Substitutions in a minibinder against an Hpt domain-containing protein

The target was an Hpt domain-containing protein from Sulfuritalea sp.

Target sequence, possibly one domain of the protein: MHATPQDSRDPQAGPAPIDRKVLDQYREIDPAGGPGLAHRIARIYIDSSAETLRQVEQAIAGRNAEALRQATHSLKSSTASIGAMTLAGLFRELEALAKAARMDDALVVLGAVRLEYERVLVALRDLLAEAP

Starting minibinder, 75 residues: SLTEEEIKERREKIYKKMESFLDKYEKLNADDDDDDAFAAAFSLSDDDGDDDSSDALFYYLYFLRQILIEILANA

Every structure and binding outcome here was computed, not measured.

1. The first variant put histidine in place of Arg11 and proline in place of Leu22 in binder helix 1, with phenylalanine for Leu61 and leucine for Arg65 in helix 3. Compared with the incumbent, the starting design, it showed a loss of predicted affinity. Neither could be placed reliably on the target, so contacts offered no explanation.

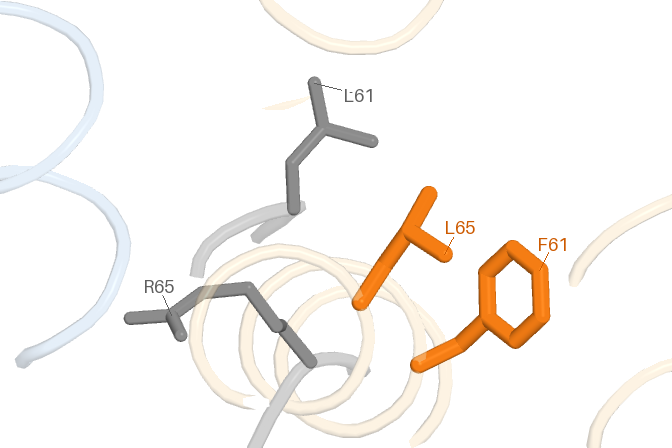
Leucine for Arg65 and phenylalanine for Leu61, with the old binder laid onto the new pose: old side chains are gray, new ones orange, and target residues blue, though none is near enough to appear here. In every panel, a dashed line is a polar contact in that particular model; a bond that most other predictions lack is treated as absent in the text.

2. With tyrosine in place of Leu22 in helix 1 and threonine in place of Ser54 in helix 3, modelled binding moved downward from the incumbent's. Both substitutions added bulk, but the binder's position remained too uncertain to tell what they met.

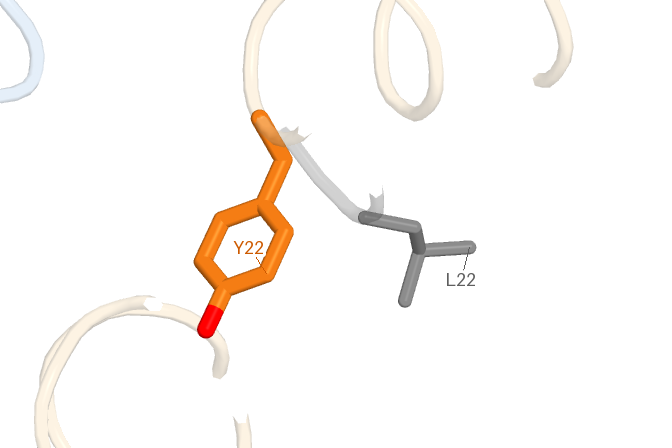
Tyrosine in place of Leu22, with the old binder laid onto the new pose.

3. Of the incumbent and a variant with proline in place of Glu26, the better predicted binder was the incumbent. Proline lacks a backbone amide hydrogen and may have disturbed helix 1, though no dependable complex supported that inference.

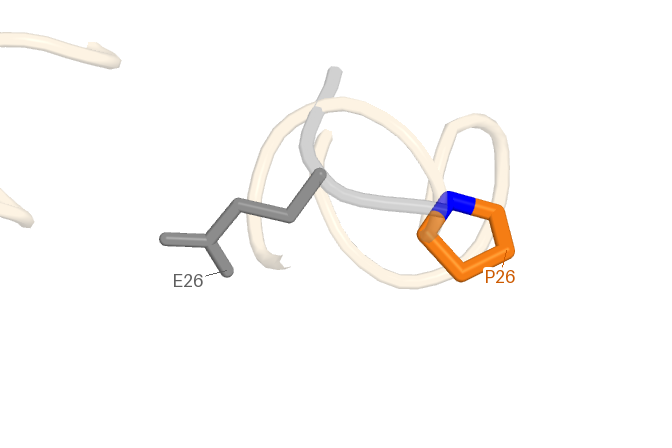
Proline in place of Glu26, with the old binder overlaid on the new pose.

4. Were the binder to take on tyrosine in place of Leu22 alone, the expected result would be a loss of binding. The tyrosine was thus unfavorable even without Thr54, for reasons the unsettled docking left open.

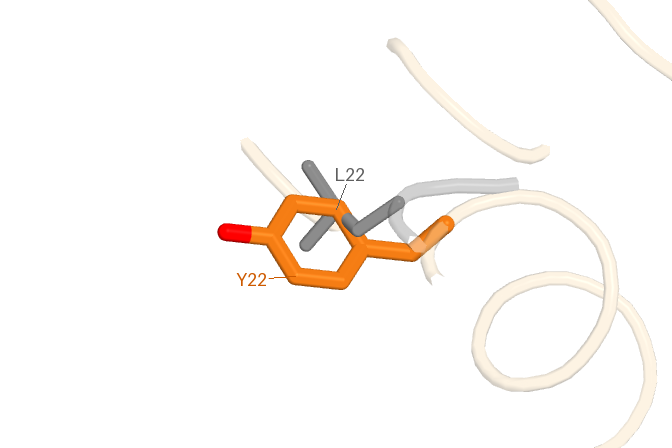
Tyrosine alone in place of Leu22, with the old binder laid onto the new pose.

5. Glycine in place of Phe58 and valine in place of Tyr62 probably impaired binding, according to the prediction. Helix 3 lost two aromatic rings, but there were no trustworthy contacts to show which mattered.

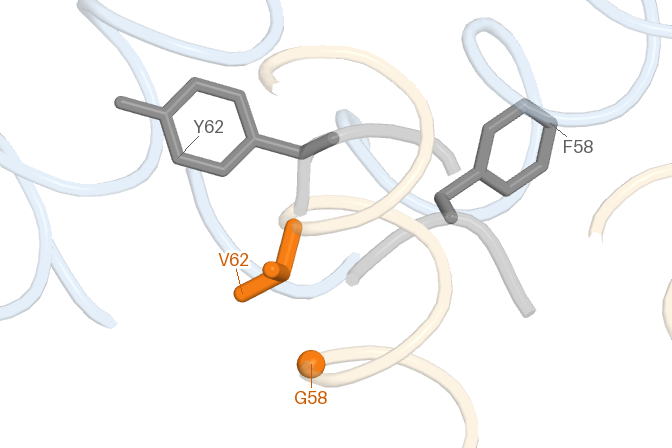
Glycine for Phe58 and valine for Tyr62, with the old binder superimposed on the new pose.

6. A binder with arginine in place of Met18, glutamine for Glu19, tryptophan for Arg65 and arginine for Leu68 was a weaker predicted hit than the incumbent. Charges replaced hydrophobic side chains on helices 1 and 3, but how the binder met the target was still unresolved.

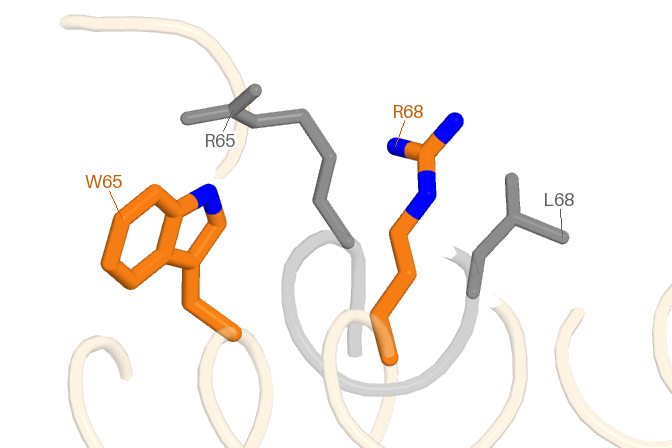
Tryptophan for Arg65 and arginine for Leu68, with the old binder laid onto the new pose.

7. Helix 1 received phenylalanine in place of both Tyr15 and Met18, asparagine for Leu22 and aspartate for Glu26. Against the incumbent, this variant lost computed affinity. No clear binding mode emerged to explain why, and the starting design stayed.

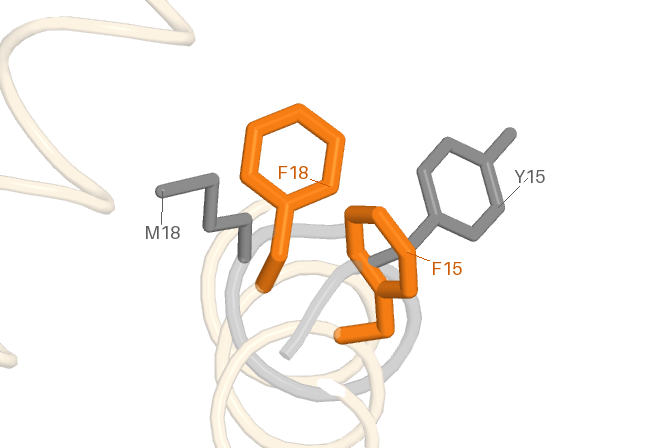
Phenylalanine for Tyr15 and Met18, with the old binder overlaid on the new pose.

8. With threonine in place of Glu19 in helix 1 and glycine in place of Tyr62 in helix 3, predicted binding moved upward. The binder now had a credible position on the target: Thr19 grazed the target's Leu37 and Arg40, and Gly62 just reached its Ser81. Since neither made much contact, removing an obstruction, perhaps the tyrosine ring, may have let the helices settle. The substitutions were not tested separately, and both were carried forward.

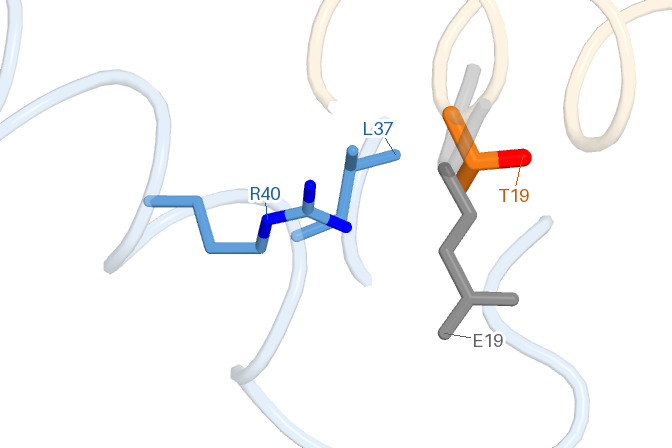
Threonine in place of Glu19, with target Leu37 and Arg40.

9. Between the incumbent and a variant with phenylalanine in place of Leu68, the better modelled binder was the variant, by a wide margin. From helix 3, the leucine had rested against target Gln25 and Ile29; the phenylalanine lay against Glu28 and Ile29. Its broad ring plausibly covered the isoleucine and the nonpolar stem of the glutamate more fully. This variant became the incumbent.

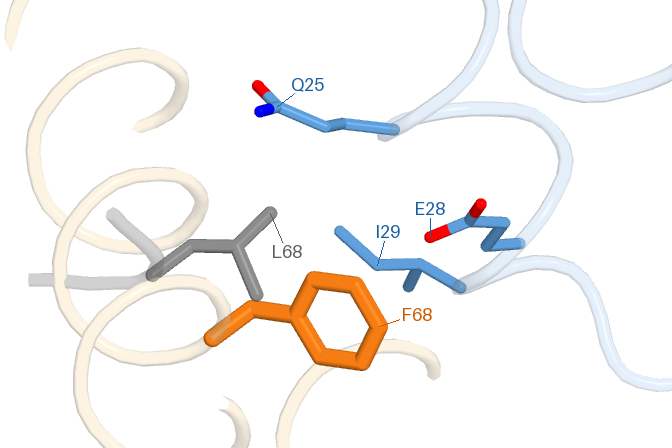
Phenylalanine in place of Leu68, with target Gln25, Glu28 and Ile29.

10. Were the binder to carry histidine in place of Met18, lysine for Leu22 and tyrosine for both Arg65 and Ile69, the predicted result would be a large loss of binding. In the incumbent's helix 1, Met18 nestled against target Tyr26, Ile29 and Leu37, and Leu22 against target Arg40 and Ile41. In helix 3, Arg65 lay along target Val22, Gln25 and Tyr26 and hydrogen-bonded to Gln25, which binder Ile69 also touched. The variant could no longer be placed reliably and was dropped. Polar groups on a hydrophobic patch, charge repulsion from Arg40 or crowding by the tyrosines could each have contributed.

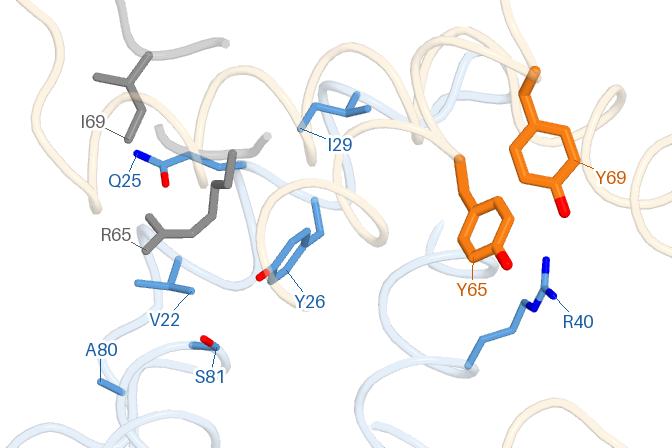
Tyrosine for Arg65 and Ile69, laid onto the earlier design's pose, with target residues including Val22, Gln25, Tyr26 and Ile29.

11. Methionine in place of Leu22 and serine in place of Glu26 probably made little difference to binding, as modelled. Met22 kept the leucine's contacts with target Arg40 and Ile41, added Leu37 and Ile44, and made a backbone hydrogen bond with Arg40. Binder Glu26 had formed a salt bridge with Arg40 and leaned on Ile44, whereas serine only brushed Arg40. The gain and loss may have cancelled, and the incumbent stayed.

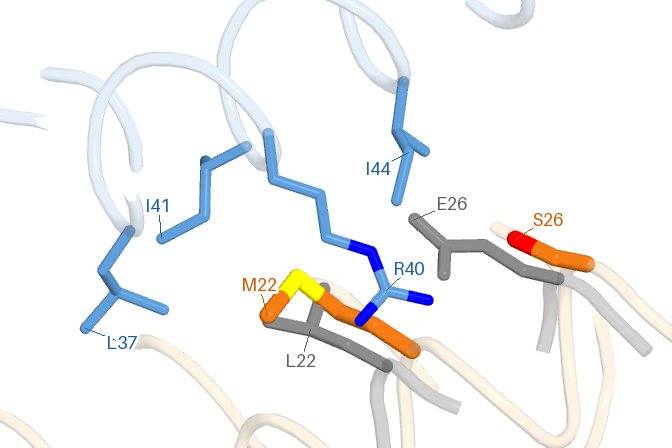
Methionine for Leu22 and serine for Glu26, with target Leu37, Arg40, Ile41 and Ile44.

12. A binder with isoleucine in place of Leu22, proline for Asp52, glutamate for Asp55 and lysine for Phe63 was a stronger predicted hit than the incumbent. Ile22 retained contact with target Arg40 but not Ile41. In helix 3, Glu55 still lay against target Ser74, without the aspartate's hydrogen bond. Binder positions 52, in a loop, and 63, in helix 3, had no lasting target contact before or after. The contacts did not explain the gain; a stiffer loop or a more polar surface might have helped the fold. All four substitutions were carried forward.

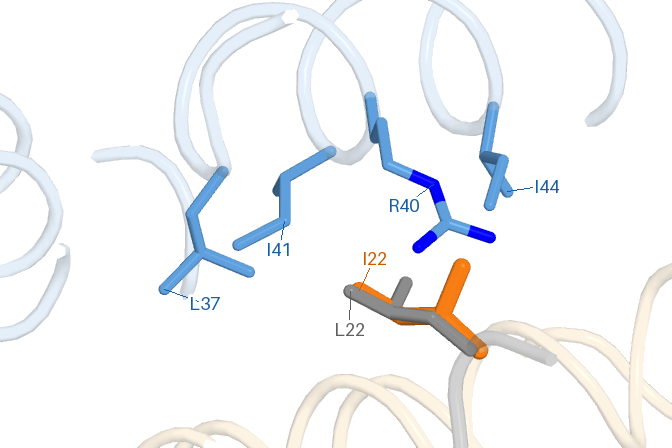
Isoleucine in place of Leu22, with target Leu37, Arg40, Ile41 and Ile44.

13. Compared with the incumbent, the binder carrying arginine in place of both Glu9 and Asn29 showed essentially unchanged predicted affinity. Neither helix 1 position engaged the target steadily in either design, which probably explained the indifference to charge. Neither substitution was kept.

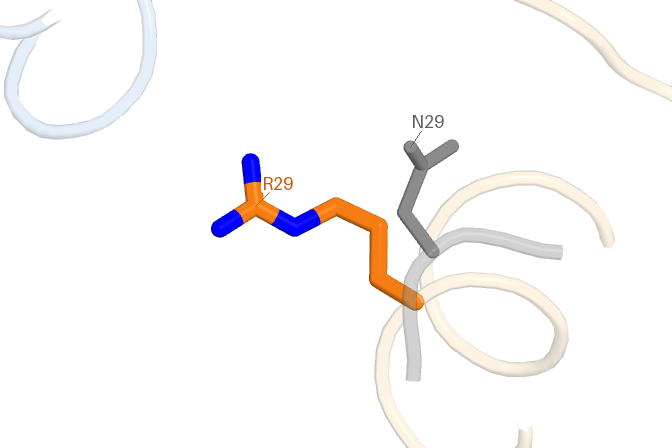
Arginine in place of Asn29, with no target residue close enough to draw.

14. With glutamine in place of Asp23 and histidine in place of Tyr25, both in helix 1, computed binding moved downward. Asp23 had made a salt bridge with target Arg40, and Tyr25 had packed against target Ile44; their replacements only skimmed those partners. Losing the charge pair, the hydrophobic cover or both was the likely cost. The incumbent stood.

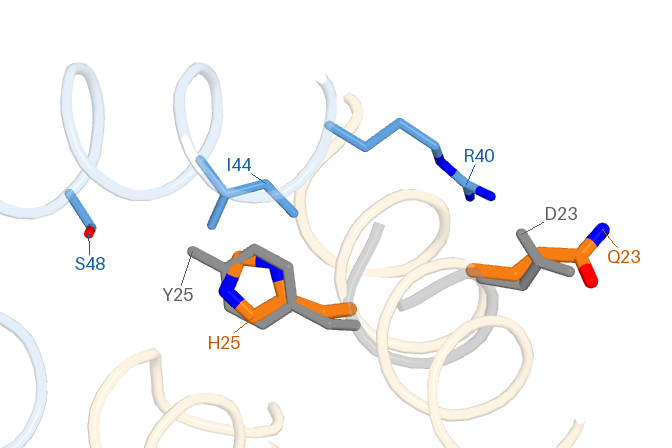
Histidine for Tyr25 and glutamine for Asp23, with target Arg40, Ile44 and Ser48.

15. Of the incumbent and a variant with threonine in place of both Glu55 and Phe58, the incumbent was by far the better predicted binder. From helix 3, Phe58 had spanned target Ile44, Tyr45, Ser78 and Ser81, with a backbone hydrogen bond to Ser81. Thr58 reached only Tyr45 and Ser78, and Thr55 lost touch with target Ser74. Elsewhere, binder Ile22, Tyr59 and Arg65 gained contacts with target Ile44, Ser77 and Ile29, respectively, while binder Ile14 parted from Ile29. Removing the ring seemed the likeliest cause, although it was not isolated and threonine also suits helices poorly. The variant was set aside.

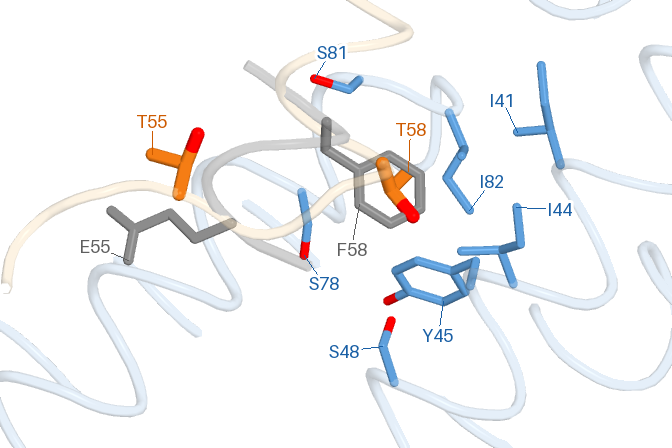
Threonine for Phe58 and Glu55, with target residues including Ile44, Tyr45, Ser78 and Ser81.

16. Were the binder to take leucine in place of Glu12 and glutamine in place of Thr19, binding would be expected to stay about the same. In helix 1, Leu12 just reached target Pro31, where the glutamate had made no consistent contact. Gln19 exchanged the threonine's glancing contacts with target Leu37 and Arg40 for a hydrogen bond to Arg40, perhaps worth little more than the bonds to water it replaced. The incumbent was retained.

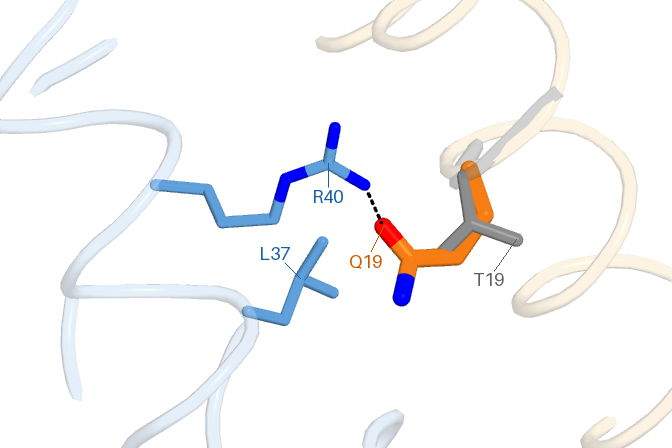
Glutamine in place of Thr19, with target Leu37 and Arg40.

17. Aspartate in place of Glu26 and methionine in place of Phe68 probably impaired binding, by the model's estimate. Asp26 preserved the salt bridge with target Arg40, while Met68 kept contact with target Ile29 but lost Glu28. That pointed to the exchange of a flat ring for a flexible chain, though the shorter acid could have contributed. Neither substitution was adopted.

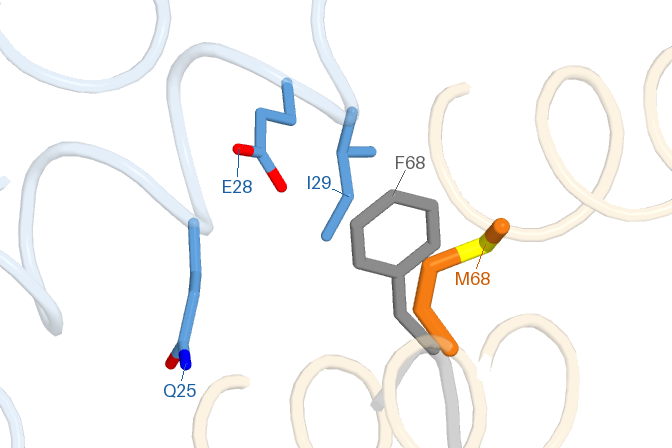
Methionine in place of Phe68, with target Gln25, Glu28 and Ile29.

The best design overall was variant 12, which had a confidently modelled interface and was predicted to bind far better than the start. Its substitutions were Thr19, Ile22, Pro52, Glu55, Gly62, Lys63 and Phe68.

Final sequence: SLTEEEIKERREKIYKKMTSFIDKYEKLNADDDDDDAFAAAFSLSDDDGDDPSSEALFYYLGKLRQIFIEILANA

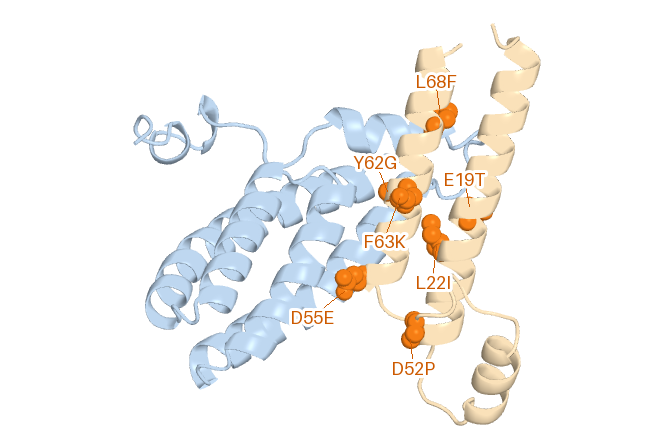
The whole final complex, with the target pale blue, the binder pale orange and side chains that differ from the start as orange spheres.

The predictions favored two binder helices covering two largely hydrophobic patches. Around target Ile29 gathered binder Arg11, Ile14, Tyr15, Met18 and Phe68, the ring at 68 being the only gain traced to a single substitution. Beside them, binder Arg65 and Ile69 held target Gln25. At the second patch, binder Tyr25, Leu57 and Phe58 covered target Ile44, and binder Leu61 met target Ile41; a large aromatic at 58 appeared especially valuable. Target Arg40 was matched by acids at binder positions 23 and 26 and an aliphatic side chain at 22. Threonine at 19 and glycine at 62 together accompanied the first well-defined complex.

The predictions disfavored variants that removed the rings at 58 or 68, put polar side chains at 18 and 22, weakened the contacts at 23 and 25, or placed proline in helix 1, though most of this evidence came from combined substitutions. Extra charge away from the interface and an additional hydrogen bond to target Arg40 brought no evident predicted benefit.